# Nanobody design against a DinB family protein

Target sequence, a DinB family protein from Bacteroidota (possibly a single domain of it): MNNLLKFQYQLVKESRAVVLRYLELQVQDDLLKGVDTFNGKSIAFMMVHVANTYIAWVGNFALAMQRPYYTESEFTMVAQLRTIFKDVDLIMEQFITGFATDTMRAVKGYKWADQYIETDAYSIFTHVLTHEFHHKGQIMTMGRLLGHTPPDTDVMRF

Starting binder, a 123-residue nanobody: QVQLQESGGGLVQAGGSLRLSCAASGRTSSIALMGWFRQAPGKEREFVTAIAWSDGSTNYADSVKGRFTISRDNAKNTAYLQMNSLKPEDTAVYYCAGNRNFFVRERTDLDYWGQGTQVTVSS

Predicted complex (target, then binder):
């Protein structure tokens, strides 16, 4: 199980590298432009939201790290986005290693300070990975709407 | 770190409205979640509503859905609770609360609490 989680996250990182290169080389300053069909949100906003979701579910919920969240308006360049995702990668490394022998170990708490949640490390891992890919689709659409034809960002890129 | 100050409580007739405010000061960048709990005489403190600071998504207790609305003003680090169609059973001390984590281990174990403001709804 631990080798599978590590392998899956490596594939996610490789796809994210393609996204980050696209943002740096093609999207550029449009990274910060609001997109009307996304309630005026920018690509930068969406990227930071993805990072914060890893922090919330993995860092703070599963690992009890008490990490502060990033504020979207503070991130205006791709180099800054690369830095916060390096931080996310370190959190994910600790998580995969910490659950290596028991991916079904229960994680319990209250979402919203109200809704009881009982789940496990594998479900949390699946959630954050699929959440990133959900928003990756939105980010690629936003780039196209801003006039920047996106690359192939699938896990299997041939 | 973070100090929370409520305002806007008072006495109102059934069917009326009140608006509560909760101003956060200090290291407010650490707040992930803000909301309100309430405690009626002789009862345990209960969840009313919360708002996620990052994206503005909300959650409401069933007893207040459709009547109460939480909102935020990020520039002022302030959350607002609009309470409409108030009922006598809404009478309670309302506490603003905030948390560094979106998740808590025990239901009322939040990092930051205000002093509370009395809301009294007369029949």
């Amino acid at each position: 199980m631990n080798n599978l989680l590590k392998f899956q996250y490596q594939l996610v990182k490789e796809s994210r590298a393609v996204v980050l290169r696209y943002l740096e080389l093609q999207v550029q300053d449009d990274l910060l432009k609001g997109v009307d069909t996304f309630n005026g949100k920018s690509i930068a906003f969406m990227m930071v939201h993805v990072a914060n979701t890893y922090i919330a579910w993995v860092g703070n919920f599963a690992l009890a790290m008490q990490r502060p969240y990033y504020t979207e308006s503070e991130f205006t360049m791709v180099a800054q986005l690369r830095t916060i995702f390096k931080d996310v990668d370190l959190i994910m490394e600790q998580f995969i290693t910490g659950f290596a022998t028991d991916t079904m170990r229960a994680v319990k708490g209250y979402k919203w300070a109200d809704q009881y949640i009982e789940t496990d490390a594998y479900s949390i891992f699946t959630h954050v990975l699929t959440h990133e890919f959900h928003h990756k689709g939105q980010i690629m659409t936003m780039g196209r709407l801003l006039g920047h034809t996106p690359p192939d960002t699938d896990v299997m890129r041939f | 770190q973070v100090q929370l100050q409520e305002s806007g409580g008072g006495l109102v007739q059934a069917g009326g409205s009140l608006r509560l405010s909760c101003a956060a000061s200090g290291r407010t960048s650490s707040i992930a979640l803000m909301g309100w709990f309430r405690q009626a005489p002789g009862k345990e403190r209960e969840f009313v509503t919360a708002i996620a600071w990052s994206d503005g998504s909300t959650n409401y207790a069933d007893s207040v859905k459709g009547r109460f609305t939480i909102s935020r003003d990020n520039a002022k680090n302030t959350a607002y609770l609009q309470m409409n169609s108030l009922k006598p059973e809404d009478t309670a001390v309302y506490y603003c609360a905030g948390n560094r984590n979106f998740f808590v281990r025990e239901r009322t174990d939040l990092d930051y609490w205000g002093q509370g403001t009395q809301v009294t709804v007369s029949s």

The starting binder sat on the target's Y110–D114 stretch, where the loop residues W112 and A113 lie between strand residues. All three binder CDRs touched W112. CDR3 also paired with the backbone of this stretch and reached the target's helical W57, N60 and F61, while CDR1 touched its Y69.

Residues are numbered sequentially along each chain, not by an antibody scheme. All structures and outcomes here were computed, and none was tested experimentally.

## CDR3 along the target's Y110–D114 stretch

Under V104I, the predicted interface became neither stronger nor weaker. The binder's V104 had made a backbone-to-backbone hydrogen bond with the target's Y110 and rested against A113. Isoleucine kept both and added side-chain contact with Y110, to no evident benefit, so valine stayed.

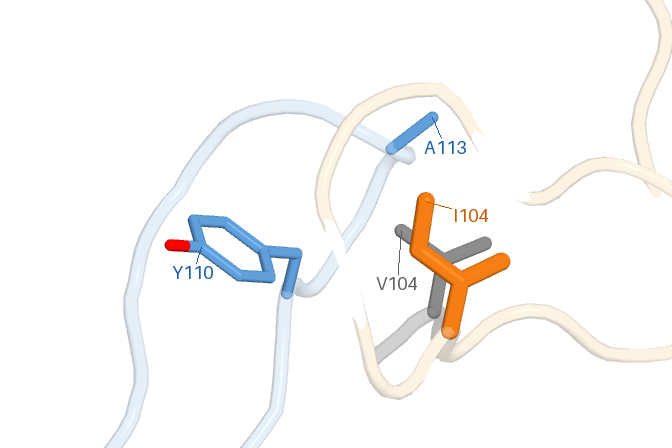
V104I, with the old side chain in gray, the new one in orange and the target's Y110 and A113 in blue. These views use one predicted model apiece and draw its polar contacts as dashes; a bond that most other predictions lack is treated as absent in the text.

Modeling suggested that, upon V104L, the binder retained its affinity for the target. Leucine made the same contacts as valine, and the binder's framework residue F47 gained a contact with the target's A113. This position probably contributed mainly through its backbone, which all three aliphatic residues could supply. The edit was not kept.

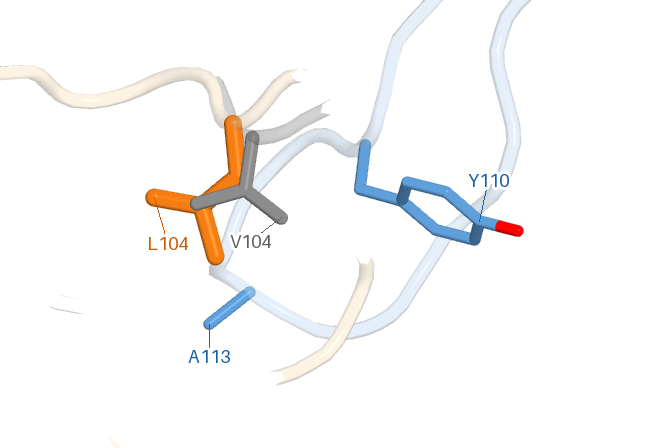
V104L beside the target's Y110 and A113.

With L110Y, binding was expected to decrease relative to the best design so far, still the starting sequence. The binder's L110 had lain against the target's A113. With tyrosine there, the complex could not be placed reliably, so its new contacts were unknown.

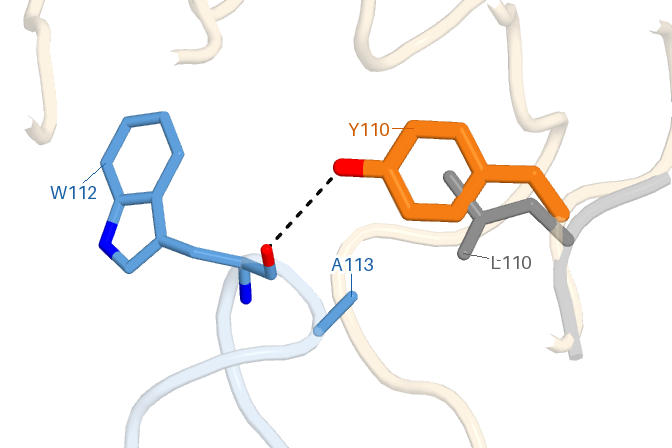
L110Y near the target's W112 and A113.

Edited by L110F, the binder was predicted to bind less strongly. Here too, leucine's contact with the target's A113 gave way to an uncertain pose. Phenylalanine lacks tyrosine's hydroxyl, so the likelier problem in both variants was a rigid ring where a smaller, branched side chain had fitted. Leucine was retained.

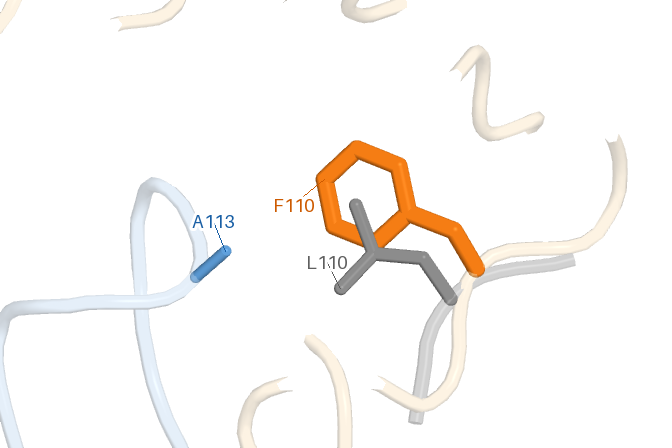
L110F next to the target's A113.

When T108N was made, predicted binding was comparable. Neither threonine nor asparagine held a lasting contact with the target, so exchanging these small polar residues presumably changed little. Threonine remained.

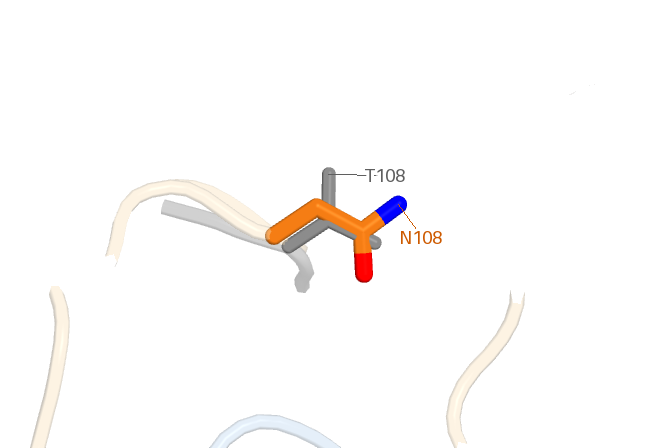
T108N, with no target residue near enough to be drawn.

## CDR3 from the W57–F61 patch to D114

Under F103L, the modeled interface became weaker. The binder's F103 had nestled against the target's W57, F61 and K111, whose rings and long aliphatic stem offer a largely nonpolar surface. The leucine variant had no dependable pose and was dropped. Although hydrophobic, leucine may have been too small to replace the ring.

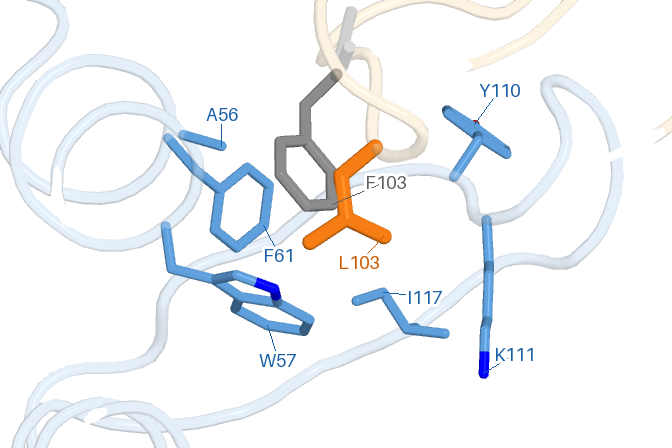
F103L among the target's A56, W57, F61, Y110, K111 and I117.

Modeling suggested that, upon F103N, the binder lost a great deal of affinity. The arrangement of the complex was again uncertain, and the edit was discarded. Asparagine gives up both the size and the hydrophobicity of phenylalanine, which plausibly made it a poorer partner than leucine for the target's W57 and F61.

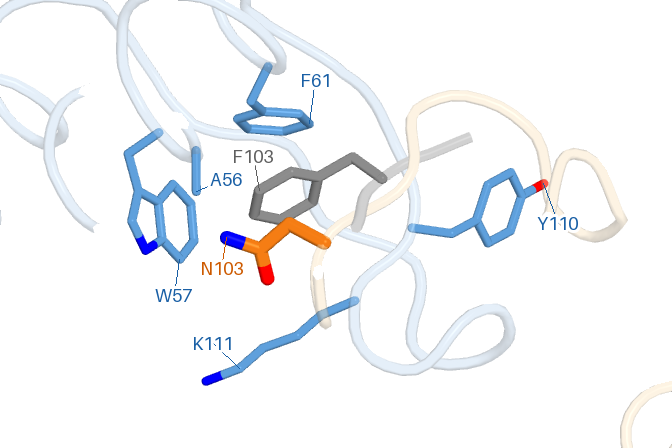
F103N among the target's A56, W57, F61, Y110 and K111.

With T108Y, binding was expected to increase, and this variant became the best design so far. Where threonine had made no stable contact, tyrosine lay against the target's D114, hydrogen-bonded to it, and formed a backbone-to-backbone hydrogen bond with A113. The large side chain may have settled CDR3 in a position that allowed this pairing. The gain came even though the binder's S57 left the target's W112 and the binder's N59 lost its hydrogen bonds to D114 and Q115.

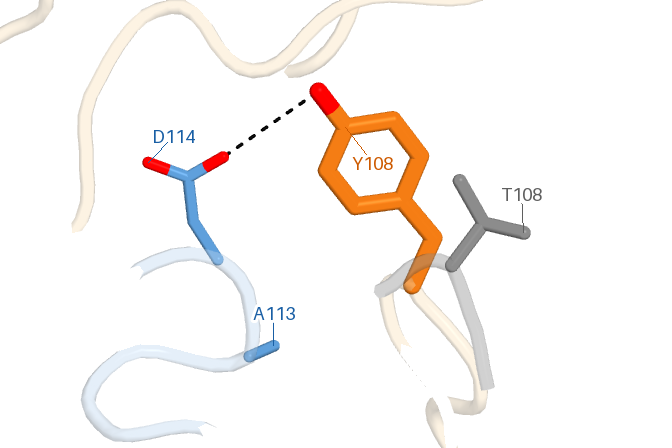
T108Y beside the target's A113 and D114.

Edited by Y108I, this new design was predicted to bind less strongly. Isoleucine lost tyrosine's contacts with the target's A113 and D114. The binder's S57 returned to W112, its N59 bonded to D114 again and its V104 touched Y110, while its A50 left W112. Hydrophobicity alone apparently could not do the work of tyrosine, which was kept.

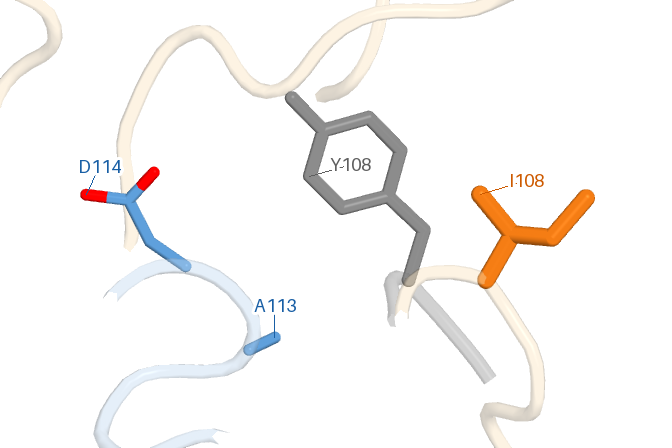
Y108I beside the target's A113 and D114.

When F102L was made, binding was likely to be comparable. Leucine preserved the binder residue's packing on the target's K111 and W112 and its backbone pairing with W112, but lost the packing and hydrogen bond with Y69. The binder's N101, R107 and Y108 also lost hydrogen bonds, while its F47 gained contact with W112 and its S54 with Y69. These shifts may have balanced out, and phenylalanine stayed.

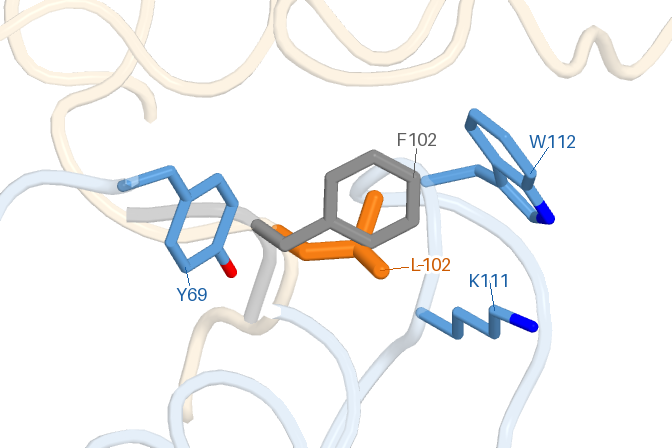
F102L with the target's Y69, K111 and W112.

Under F103E, the predicted interface became much weaker. In the best design so far, the binder's F103 touched the target's A56 as well as W57, F61 and K111. The glutamate variant yielded no trustworthy pose and was set aside. Burying a charge against this nonpolar patch would probably be costly, even with K111 nearby.

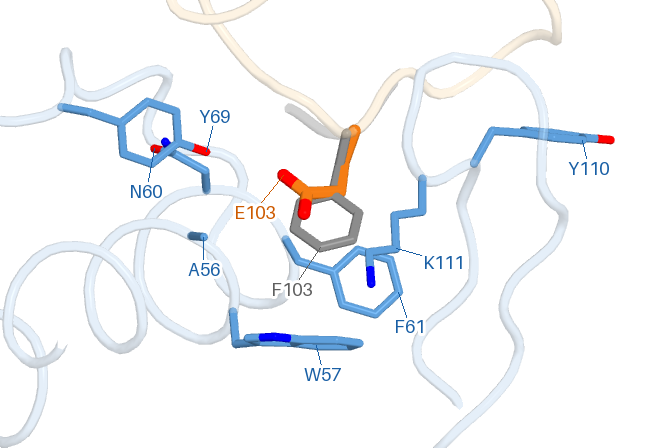
F103E laid onto the earlier design's pose, near the target's A56, W57, N60, F61 and K111.

Modeling suggested that, upon F103L, now made in the design carrying Y108, the binder lost affinity. This time the contacts could be read: leucine touched the target's W57, F61 and K111 and reached I117, but lost A56. The binder's N101 came away from N60 and its A32 from Y69, while its F47 met W112 and its R100 met Y69. The ring therefore seemed both to fill the patch and to hold nearby residues in place, and it was retained.

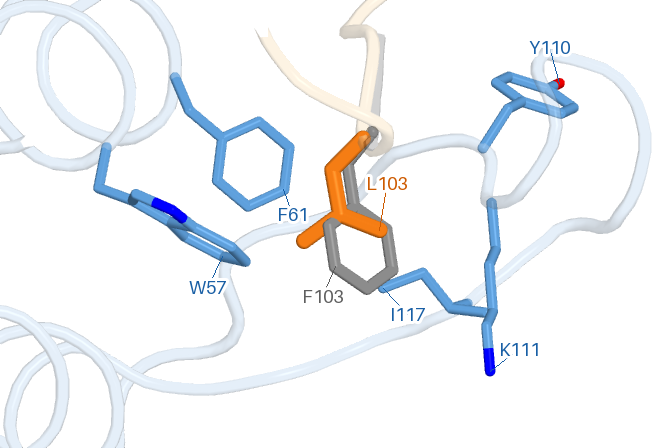
F103L, with the old binder laid onto the new pose, among the target's W57, F61, Y110, K111 and I117.

## CDR1 at W112 and CDR2 at F45 and H49

With L33F, binding was expected to increase relative to the best design so far, and the edit was carried forward alongside T108Y. Both leucine and phenylalanine in this CDR1 position leaned on the target's W112, and the binder's N101 lost its hydrogen bond to N60. The contacts alone did not explain the gain, though a flat ring may fit the tryptophan's indole better.

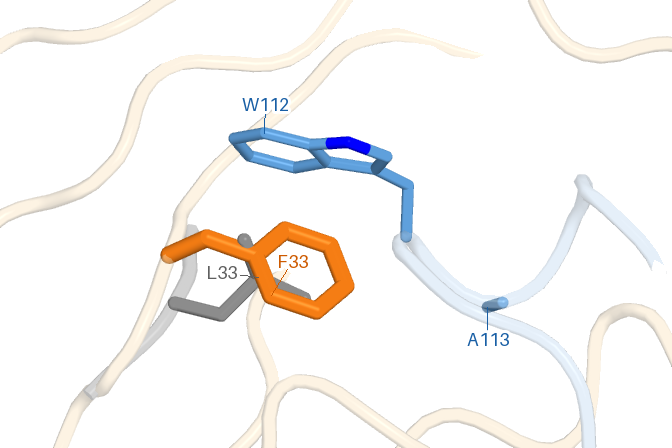
L33F with the target's W112 and A113.

Edited by D55W, the binder was predicted to bind more strongly, and this variant took over as the best design so far. The aspartate in CDR2 had touched the target's F45 and hydrogen-bonded to H49. Tryptophan gave up that bond but spread across the target's K41, F45, M46, H49 and H135, and the neighboring binder residue S54 gained a hydrogen bond to E72. A broad indole probably suited this mostly helical surface of rings and long side chains better than a small charged group did.

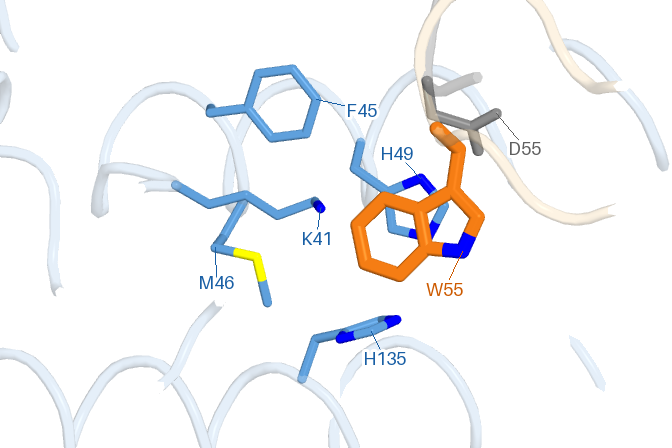
D55W against the target's K41, F45, M46, H49 and H135.

## Around the target's Y110–D114 stretch

When Y108I was made in the design carrying F33 and W55, predicted binding was poorer. Tyrosine's backbone bond with the target's A113 and its packing on D114 both disappeared. The binder's N59 regained hydrogen bonds to D114 and Q115, but these apparently did not compensate. Tyrosine stayed, having now been favored over isoleucine in two backgrounds.

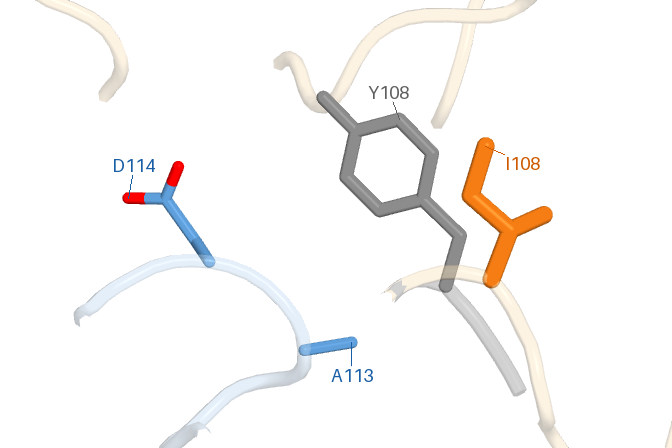
Y108I near the target's A113 and D114.

Under E106N, the modeled interface became weaker. The binder's E106 had only grazed the target's Y110, and asparagine made no consistent contact. The larger change was two residues along, where the binder's Y108 lost its hold on A113 and D114, although its F37 gained contact with A113 and its N59 bonded to D114. Glutamate may have helped indirectly by supporting the shape of CDR3, and it was kept.

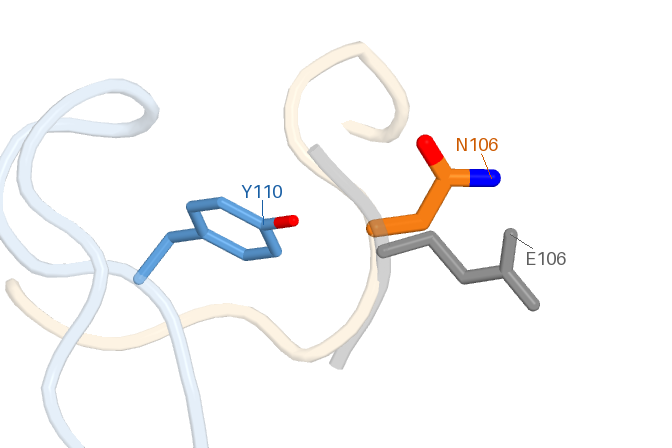
E106N near the target's Y110.

Modeling suggested that, upon N59S, the binder retained its affinity. Asparagine and serine both touched the target's W112. The binder's N59 no longer hydrogen-bonded to D114 or Q115 in this background, so shortening it presumably cost little. The edit was not adopted.

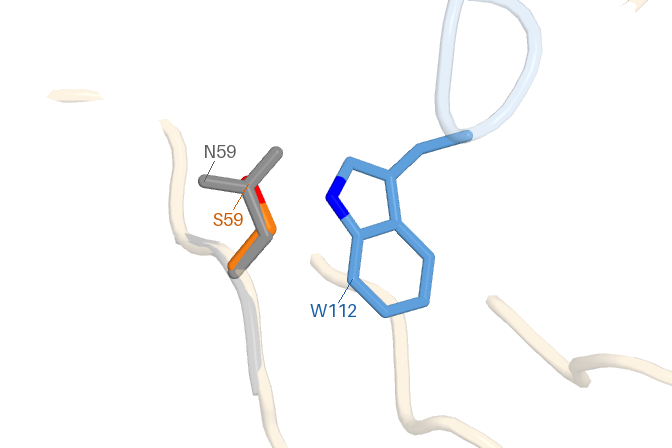
N59S beside the target's W112.

## What the target wants from a binder

The best design overall carried L33F, D55W and T108Y. It was predicted to bind far better than the starting nanobody, and its interface was modeled with confidence.

Final sequence: QVQLQESGGGLVQAGGSLRLSCAASGRTSSIAFMGWFRQAPGKEREFVTAIAWSWGSTNYADSVKGRFTISRDNAKNTAYLQMNSLKPEDTAVYYCAGNRNFFVRERYDLDYWGQGTQVTVSS

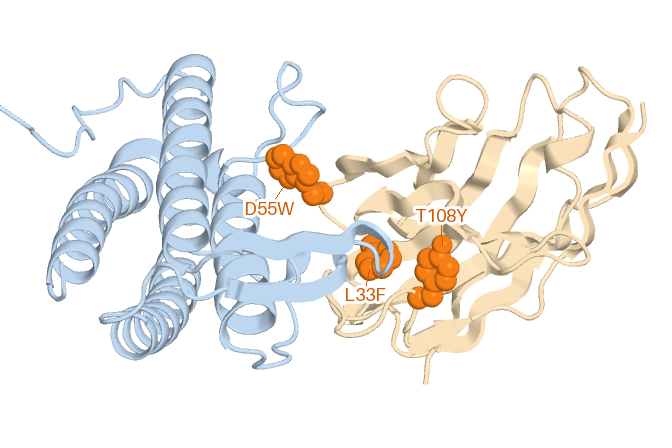
The whole final complex, with the target in pale blue, the binder in pale orange and the side chains that differ from the start as orange spheres.

The predictions favored a binder that surrounded the target's W112 and paired with the backbone around it. Binder residues F33, F47, A50, A52, N59 and F102 enclosed that tryptophan, with phenylalanine preferred to leucine at 33. Binder positions 104, 102 and 108 made backbone hydrogen bonds to Y110, W112 and A113, respectively. At the target's D114, the binder's R107 formed a salt bridge in both the starting and final designs, though it was never edited.

Aromatic side chains were also favored at three other binder positions: phenylalanine at 103 for the target's A56, W57, F61 and K111, tryptophan at 55 for the surface around F45 and H49, and tyrosine at 108 against D114. There was more freedom at 104 (valine, isoleucine or leucine), 102 (phenylalanine or leucine) and 59 (asparagine or serine).

The predictions argued against leucine at binder position 103, and more strongly against asparagine or glutamate there. They also disfavored aromatic rings in place of the binder's L110, isoleucine in place of Y108, and asparagine in place of E106, a residue that seemed to matter despite hardly meeting the target.